Biochemist: The target is an AA1-like domain-containing protein, with this sequence: MQFTITTVLSLLTASVAASPLQTREANQVTFALSNDQSGAYASVNFHADGTDQYLSSLFAGTSVAADGHVLASSAQLTAFPQTVVCTLKNNGVTIDTLTAQHTYVDLDAYAGSAYPINLDGGVINCWA

The starting minibinder has this sequence: SILRIIRDLLKKHGVSDSTIKRILDAVYEVVGNDDLAETVEEKLELIKQALQTLSSLLEHVTDFSVKTRIAIKHAMHALAKEYDRLRQ

This is the structural model for those sequences.
Amino acid sequence: MQFTITTVLSLLTASVAASPLQTREANQVTFALSNDQSGAYASVNFHADGTDQYLSSLFAGTSVAADGHVLASSAQLTAFPQTVVCTLKNNGVTIDTLTAQHTYVDLDAYAGSAYPINLDGGVINCWA
Amino acid sequence: SILRIIRDLLKKHGVSDSTIKRILDAVYEVVGNDDLAETVEEKLELIKQALQTLSSLLEHVTDFSVKTRIAIKHAMHALAKEYDRLRQ
């Protein structure tokens, strides 16, 4: 009894496919957090418009926040414009700058470990 | 090749042959035979599509073991390194 759900999704896709003439979707970023201790992974989408994106809000309800804390051992851009620059901060301290030439960062608490860090005070800000 | 990078990482992390096949089939459906890409730009786009496919598997497939999920994440990091290498 699932063919009707597929039909609804097709209608939503058709609306998006109306090809916005002045779209900002080309400046969309997909940012992912992974926890190598738990196997948790989640990704979120947002605009690379220079606004601060708070990781506790972005990842709320995802598996990387299942313990009530955003815990990650690595971060990655999985979709990005070629001109993207993202600053990743935690508690006001810049952890890394991600670009199309540097899309992955190791966040482990100790070099070479899988132990995650707490990103409850984390902020990502992307500009393209 | 994209599929070889993924396969080698999954095998290195001890993922079963049947699970490897399942993951590779999903990626192949999107990127096809990436040895047929004729330009660096075509290859870069296929890597991005493979990354998005692996990301979708991690978010939507609920029966992967923790070991398998970690292996997929490492494959995604290896693809990111290949993307950076080709961009240079």

Structural biologist: Every structure and every change in binding here is a prediction, not a measurement.

Biochemist: Weaker or stronger: the binder with R to N at position 87?

Structural biologist: Much stronger, by prediction, so N87 carries forward. On helix 4, arginine hydrogen-bonds to target Q82 and rests against Q101. Asparagine keeps the Q82 bond and adds one to the backbone of target A100, while binder D84 gains contact with target H102 and hydrogen bonds to T103. The shorter side chain probably lets the helix settle against this loop.

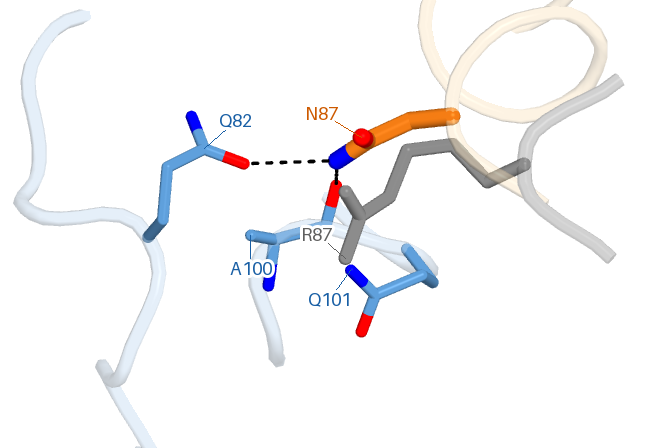
R to N at position 87 beside target Q82, A100 and Q101, with the old side chain gray, the new one orange and target residues blue. Only one of the repeated predictions is pictured each time, with dashes for its possible hydrogen bonds; only those that persist from model to model count as bonds in the text.

Biochemist: Does H to Y at position 74 favour or disfavour binding?

Structural biologist: It is predicted to disfavour binding, so H74 stays. This helix 4 histidine only grazes target D36, and tyrosine finds no lasting partner. So small a change in contacts does not explain the loss.

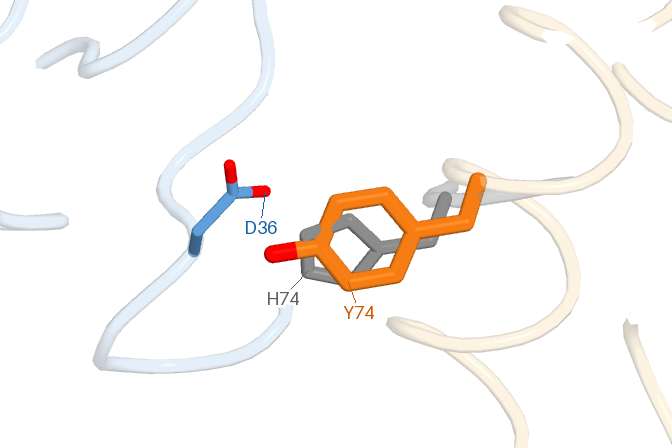
H to Y at position 74, near target D36.

Biochemist: Is the variant with Q to E at position 88 a stronger binder?

Structural biologist: No, it is modelled as much weaker, and Q88 remains. The binder's last residue brushes target Q101 as glutamine but holds no stable contact as glutamate. Binder D84 also loses its contacts with target H102 and T103. A new negative charge near that aspartate may unsettle this end of the interface.

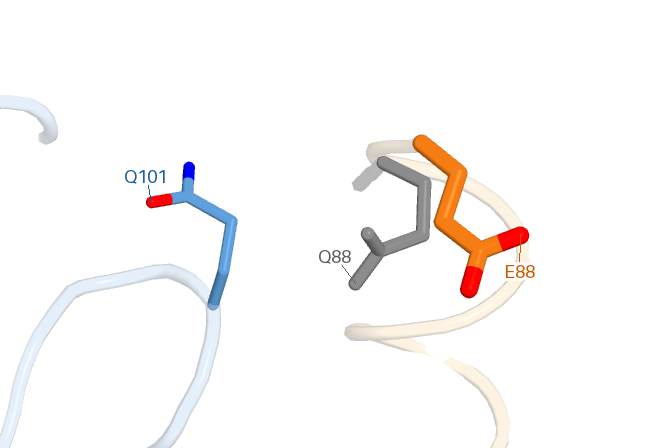
Q to E at position 88, near target Q101.

Biochemist: Does H to D at position 13 give better affinity than the best design so far?

Structural biologist: No, poorer predicted affinity, so it is dropped. Neither residue at this helix 1 position keeps in touch with the target, so the contacts offer no explanation.

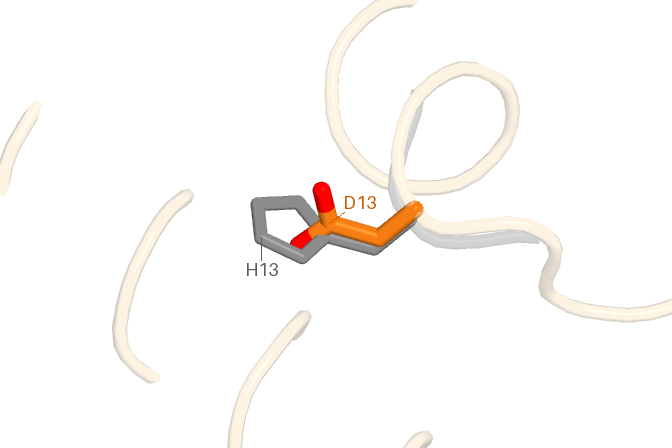
H to D at position 13, with no target residue close enough to draw.

Biochemist: Weaker or stronger with D to N at position 84?

Structural biologist: Neither, by prediction, and D84 stays. Aspartate lies against target Q101 and H102 and hydrogen-bonds to T103, whereas asparagine bonds to the Q101 backbone. Binder V66 and A80 gain contacts with target S38 and Y104 respectively, while binder Q52 loses its bond to target T78. The gains and losses seem to cancel.

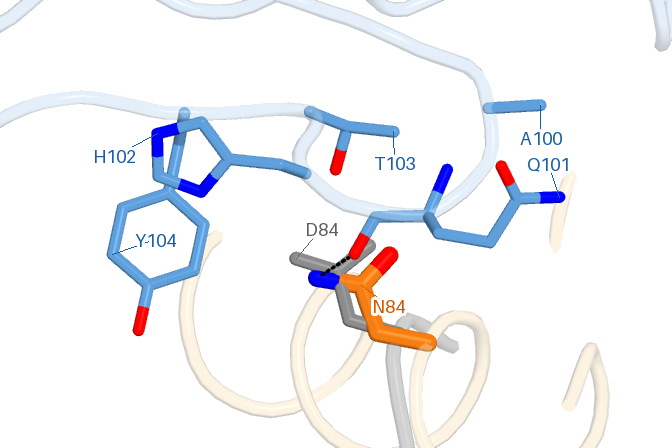
D to N at position 84, with target A100, Q101, H102, T103 and Y104.

Biochemist: Does Q to Y at position 52 favour or disfavour binding?

Structural biologist: It strongly disfavours predicted binding, so Q52 remains. From helix 3, glutamine hydrogen-bonds to the backbone of target T78. With tyrosine, the binder cannot be placed reliably on the target. Perhaps a bulky, rigid ring cannot approach that backbone as a flexible amide can.

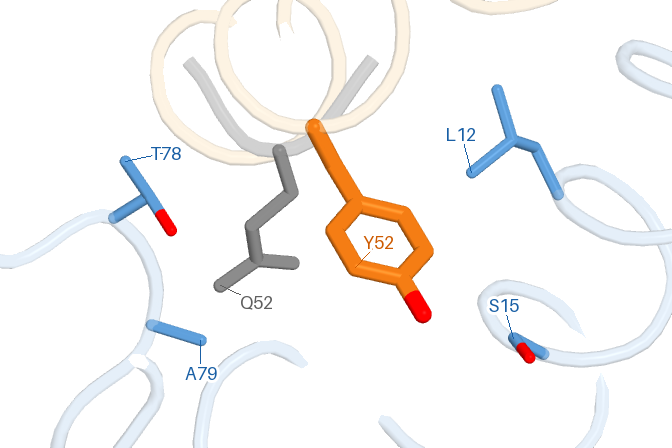
Q to Y at position 52, with target L12, S15, T78 and A79.

Biochemist: Is the design with S to D at position 55 a stronger binder?

Structural biologist: No, it is computed to be far weaker, and S55 stays. This helix 3 serine sits against target Y41 and hydrogen-bonds to it. Aspartate keeps both interactions and adds a bond to target S43, but the binder shifts: its H77 gains a bond to target S74, and its Q52 loses the one to target T78. The larger, charged group may push the binder out of a better fit.

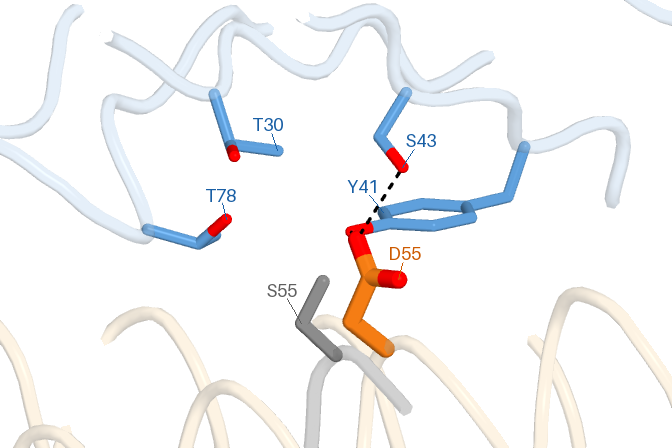
S to D at position 55, with target T30, Y41, S43 and T78.

Biochemist: Does H to R at position 77 give better affinity than the best design so far?

Structural biologist: Yes, better predicted affinity, and R77 joins N87. Both side chains lie against target Y104 from helix 4, but arginine also forms a salt bridge with target D106. Binder A80 comes against Y104 too. Arginine's longer reach and dependable positive charge probably suit this acidic spot.

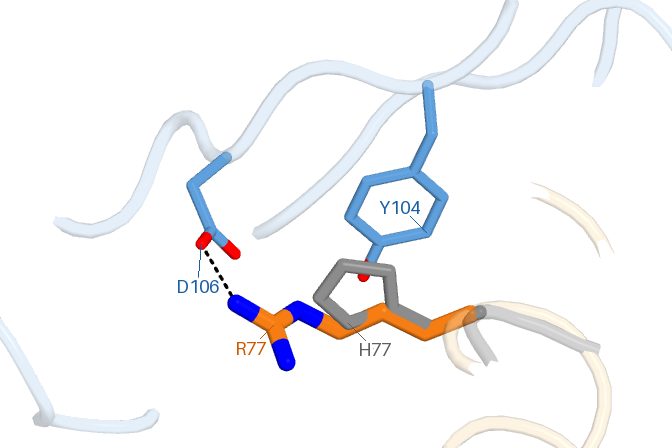
H to R at position 77, with target Y104 and D106.

Biochemist: Weaker or stronger: the binder with Y to R at position 83?

Structural biologist: Much weaker in the prediction, so Y83 is kept. On helix 4, tyrosine nestles against target F80 and T103 and hydrogen-bonds to Q82. Arginine yields no trustworthy bound arrangement. It can donate hydrogen bonds, but probably cannot replace the aromatic ring beside that phenylalanine.

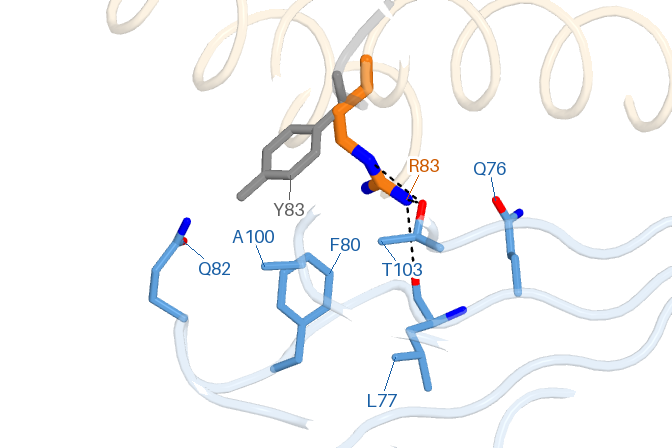
Y to R at position 83, with target Q76, L77, F80, Q82, A100 and T103.

Biochemist: Does L to R at position 51 favour or disfavour binding?

Structural biologist: It is predicted to favour binding, so R51 carries forward with R77 and N87. On helix 3, leucine scarcely reaches target Q76. Arginine hydrogen-bonds to target Q76, T103 and the backbone of L77. Binder K73 meanwhile trades contact with target Y41 for a bond to Y104. A long donor seems to satisfy polar groups that leucine cannot use.

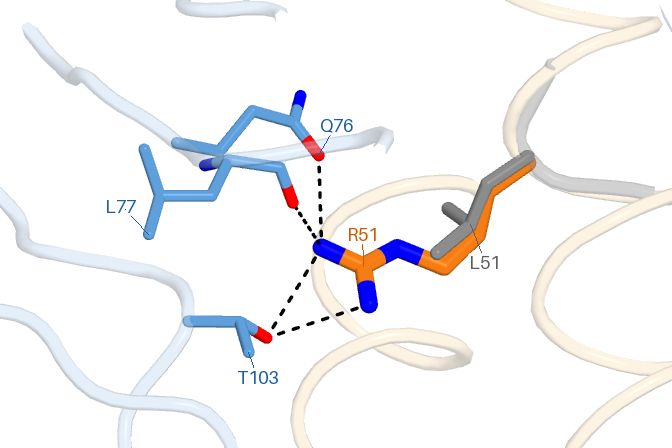
L to R at position 51, with the old binder overlaid on the new pose beside target Q76, L77 and T103.

Biochemist: Is the variant with E to W at position 29 a stronger binder?

Structural biologist: No, it is expected to bind about as well, and E29 stays. Neither side chain engages the target consistently from helix 2. Binder K73 picks up packing against target D36, with no evident benefit.

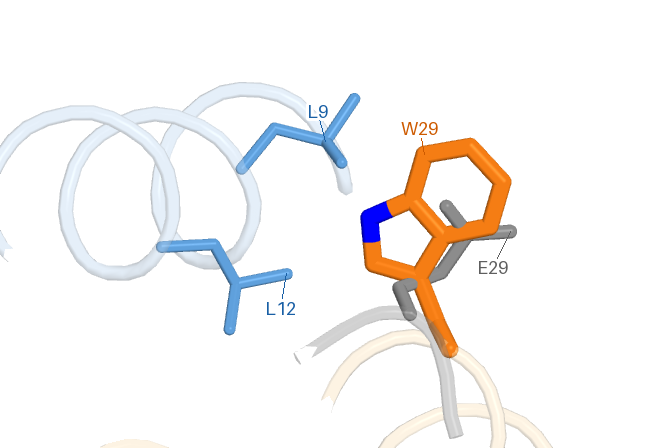
E to W at position 29, with target L9 and L12.

Biochemist: Does L to A at position 57 improve affinity over the best design so far?

Structural biologist: No, computed affinity is about equal, so L57 remains. Although it belongs to helix 3, neither leucine nor alanine holds a contact with the target, which may be why trimming it is tolerated.

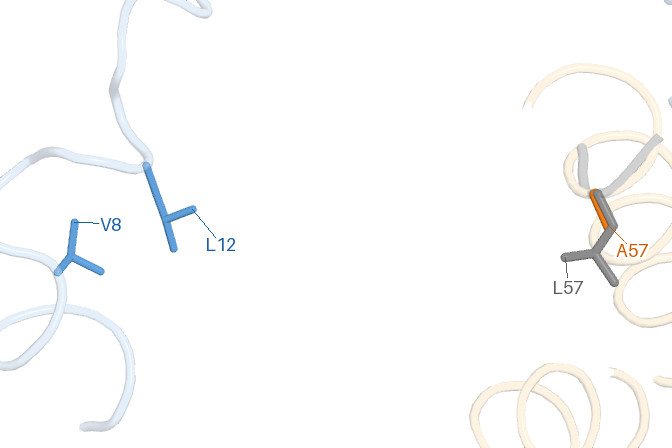
L to A at position 57, with target V8 and L12.

Biochemist: Weaker or stronger with E to K at position 59?

Structural biologist: Far weaker, as modelled, and E59 stays. This helix 3 glutamate lies against Y41 and S43 on a target strand, hydrogen-bonding to both the side chain and the backbone of S43. Lysine leaves the binder's placement uncertain. It reverses the charge and replaces an acceptor with a donor, so it probably cannot reproduce those bonds.

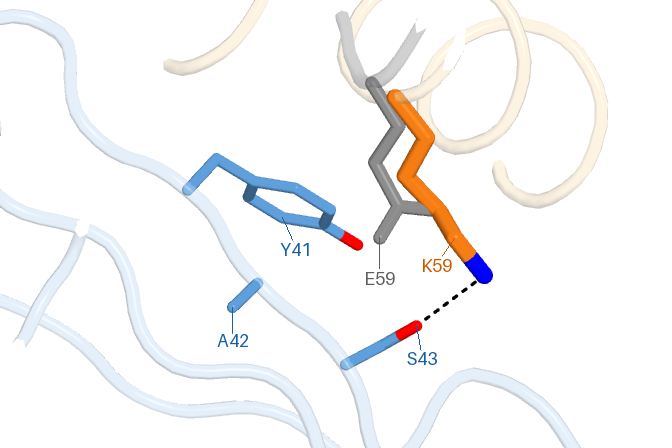
E to K at position 59, with target Y41, A42 and S43.

Biochemist: Does E to I at position 29 favour or disfavour binding?

Structural biologist: It does neither in the prediction, and is not adopted. Like glutamate and tryptophan, isoleucine makes no persistent target contact here, so the position seems fairly indifferent to charge and shape.

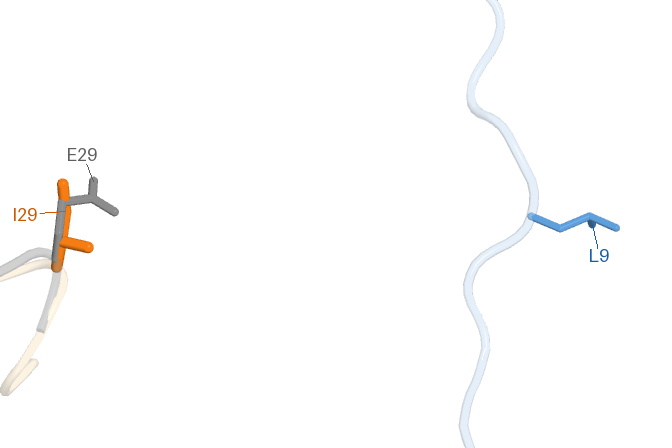
E to I at position 29, with target L9.

Biochemist: Is the design with A to L at position 26 a stronger binder?

Structural biologist: No, it is predicted to bind about as well, so A26 stays. This helix 2 alanine has no regular partner on the target, and leucine's extra bulk finds none either.

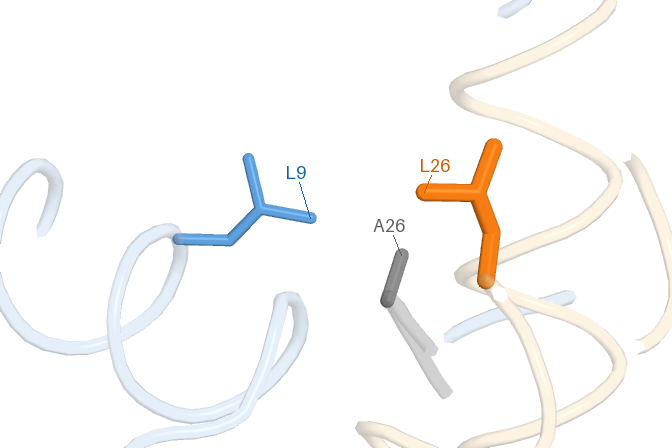
A to L at position 26, with target L9.

Biochemist: Does S to T at position 55 give better affinity than the best design so far?

Structural biologist: No, much poorer computed affinity, and serine is retained. Threonine still has a hydroxyl that could, in principle, bond to target Y41 as serine's does, yet no reliable complex emerges. Its extra methyl may crowd a close contact, and its branching is also less suited to a helix.

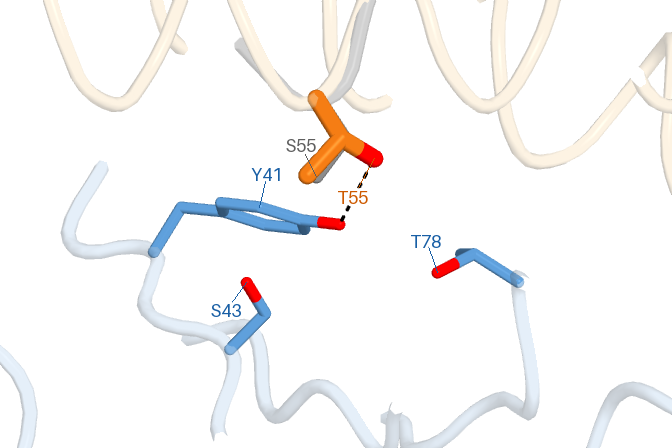
S to T at position 55, with target Y41, S43 and T78.

Biochemist: Weaker or stronger: the binder with S to R at position 55?

Structural biologist: Much weaker, by prediction, so S55 stays. Serine fits against target Y41, whereas the arginine design has no convincing position on the target. Acidic, neutral and basic replacements all fare badly, and all are larger than serine, which suggests that space is the constraint.

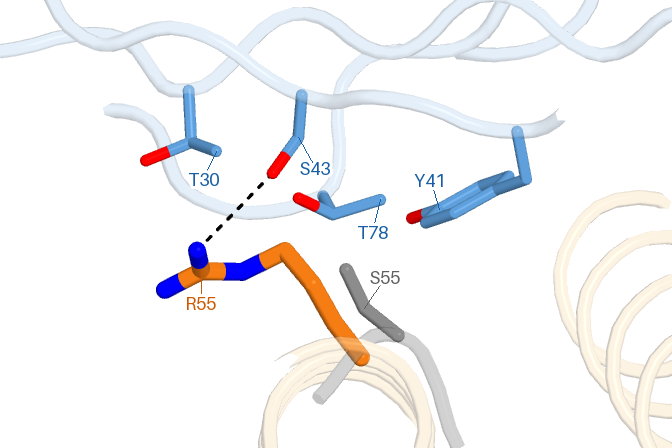
S to R at position 55, with target T30, Y41, S43 and T78.

Biochemist: Which design ranks best overall?

Structural biologist: The one combining L to R at position 51, H to R at position 77 and R to N at position 87. It is predicted to bind far better than the start, and its interface is modelled with confidence.

Its sequence is: SILRIIRDLLKKHGVSDSTIKRILDAVYEVVGNDDLAETVEEKLELIKQARQTLSSLLEHVTDFSVKTRIAIKHAMRALAKEYDRLNQ

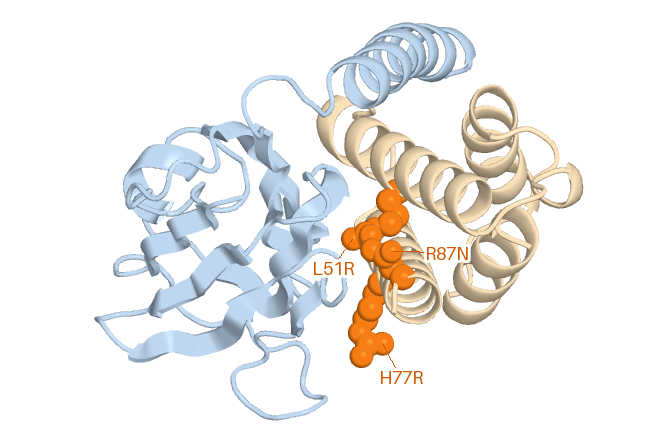
The whole final complex, with the target pale blue, the binder pale orange and side chains that differ from the start as orange spheres.

Biochemist: What does this target want from a binder?

Structural biologist: The predictions favour an interface carried by helices 3 and 4, surrounding target Y41, F80 and Y104 with well-matched polar contacts. On helix 3, they favour a long donor at 51, a flexible amide at 52, a small serine at 55 and a carboxylate at 59. On helix 4, they favour a long cation at 77 for target D106, an aromatic at 83 for target F80 and a short amide at 87, with either aspartate or asparagine at 84.

Other modelled contacts are untested by substitution: binder K48 meets target F80, binder L58 and M76 meet target Y41, and binder V66, R69, I70 and K73 line the target loop from D36 to G39.

The substitutions at binder positions 26, 29 and 57 make little predicted difference. The predictions argue most strongly against enlarging 55 and against tyrosine at 52, lysine at 59, arginine at 83 or glutamate at 88, and less strongly against aspartate at 13 or tyrosine at 74.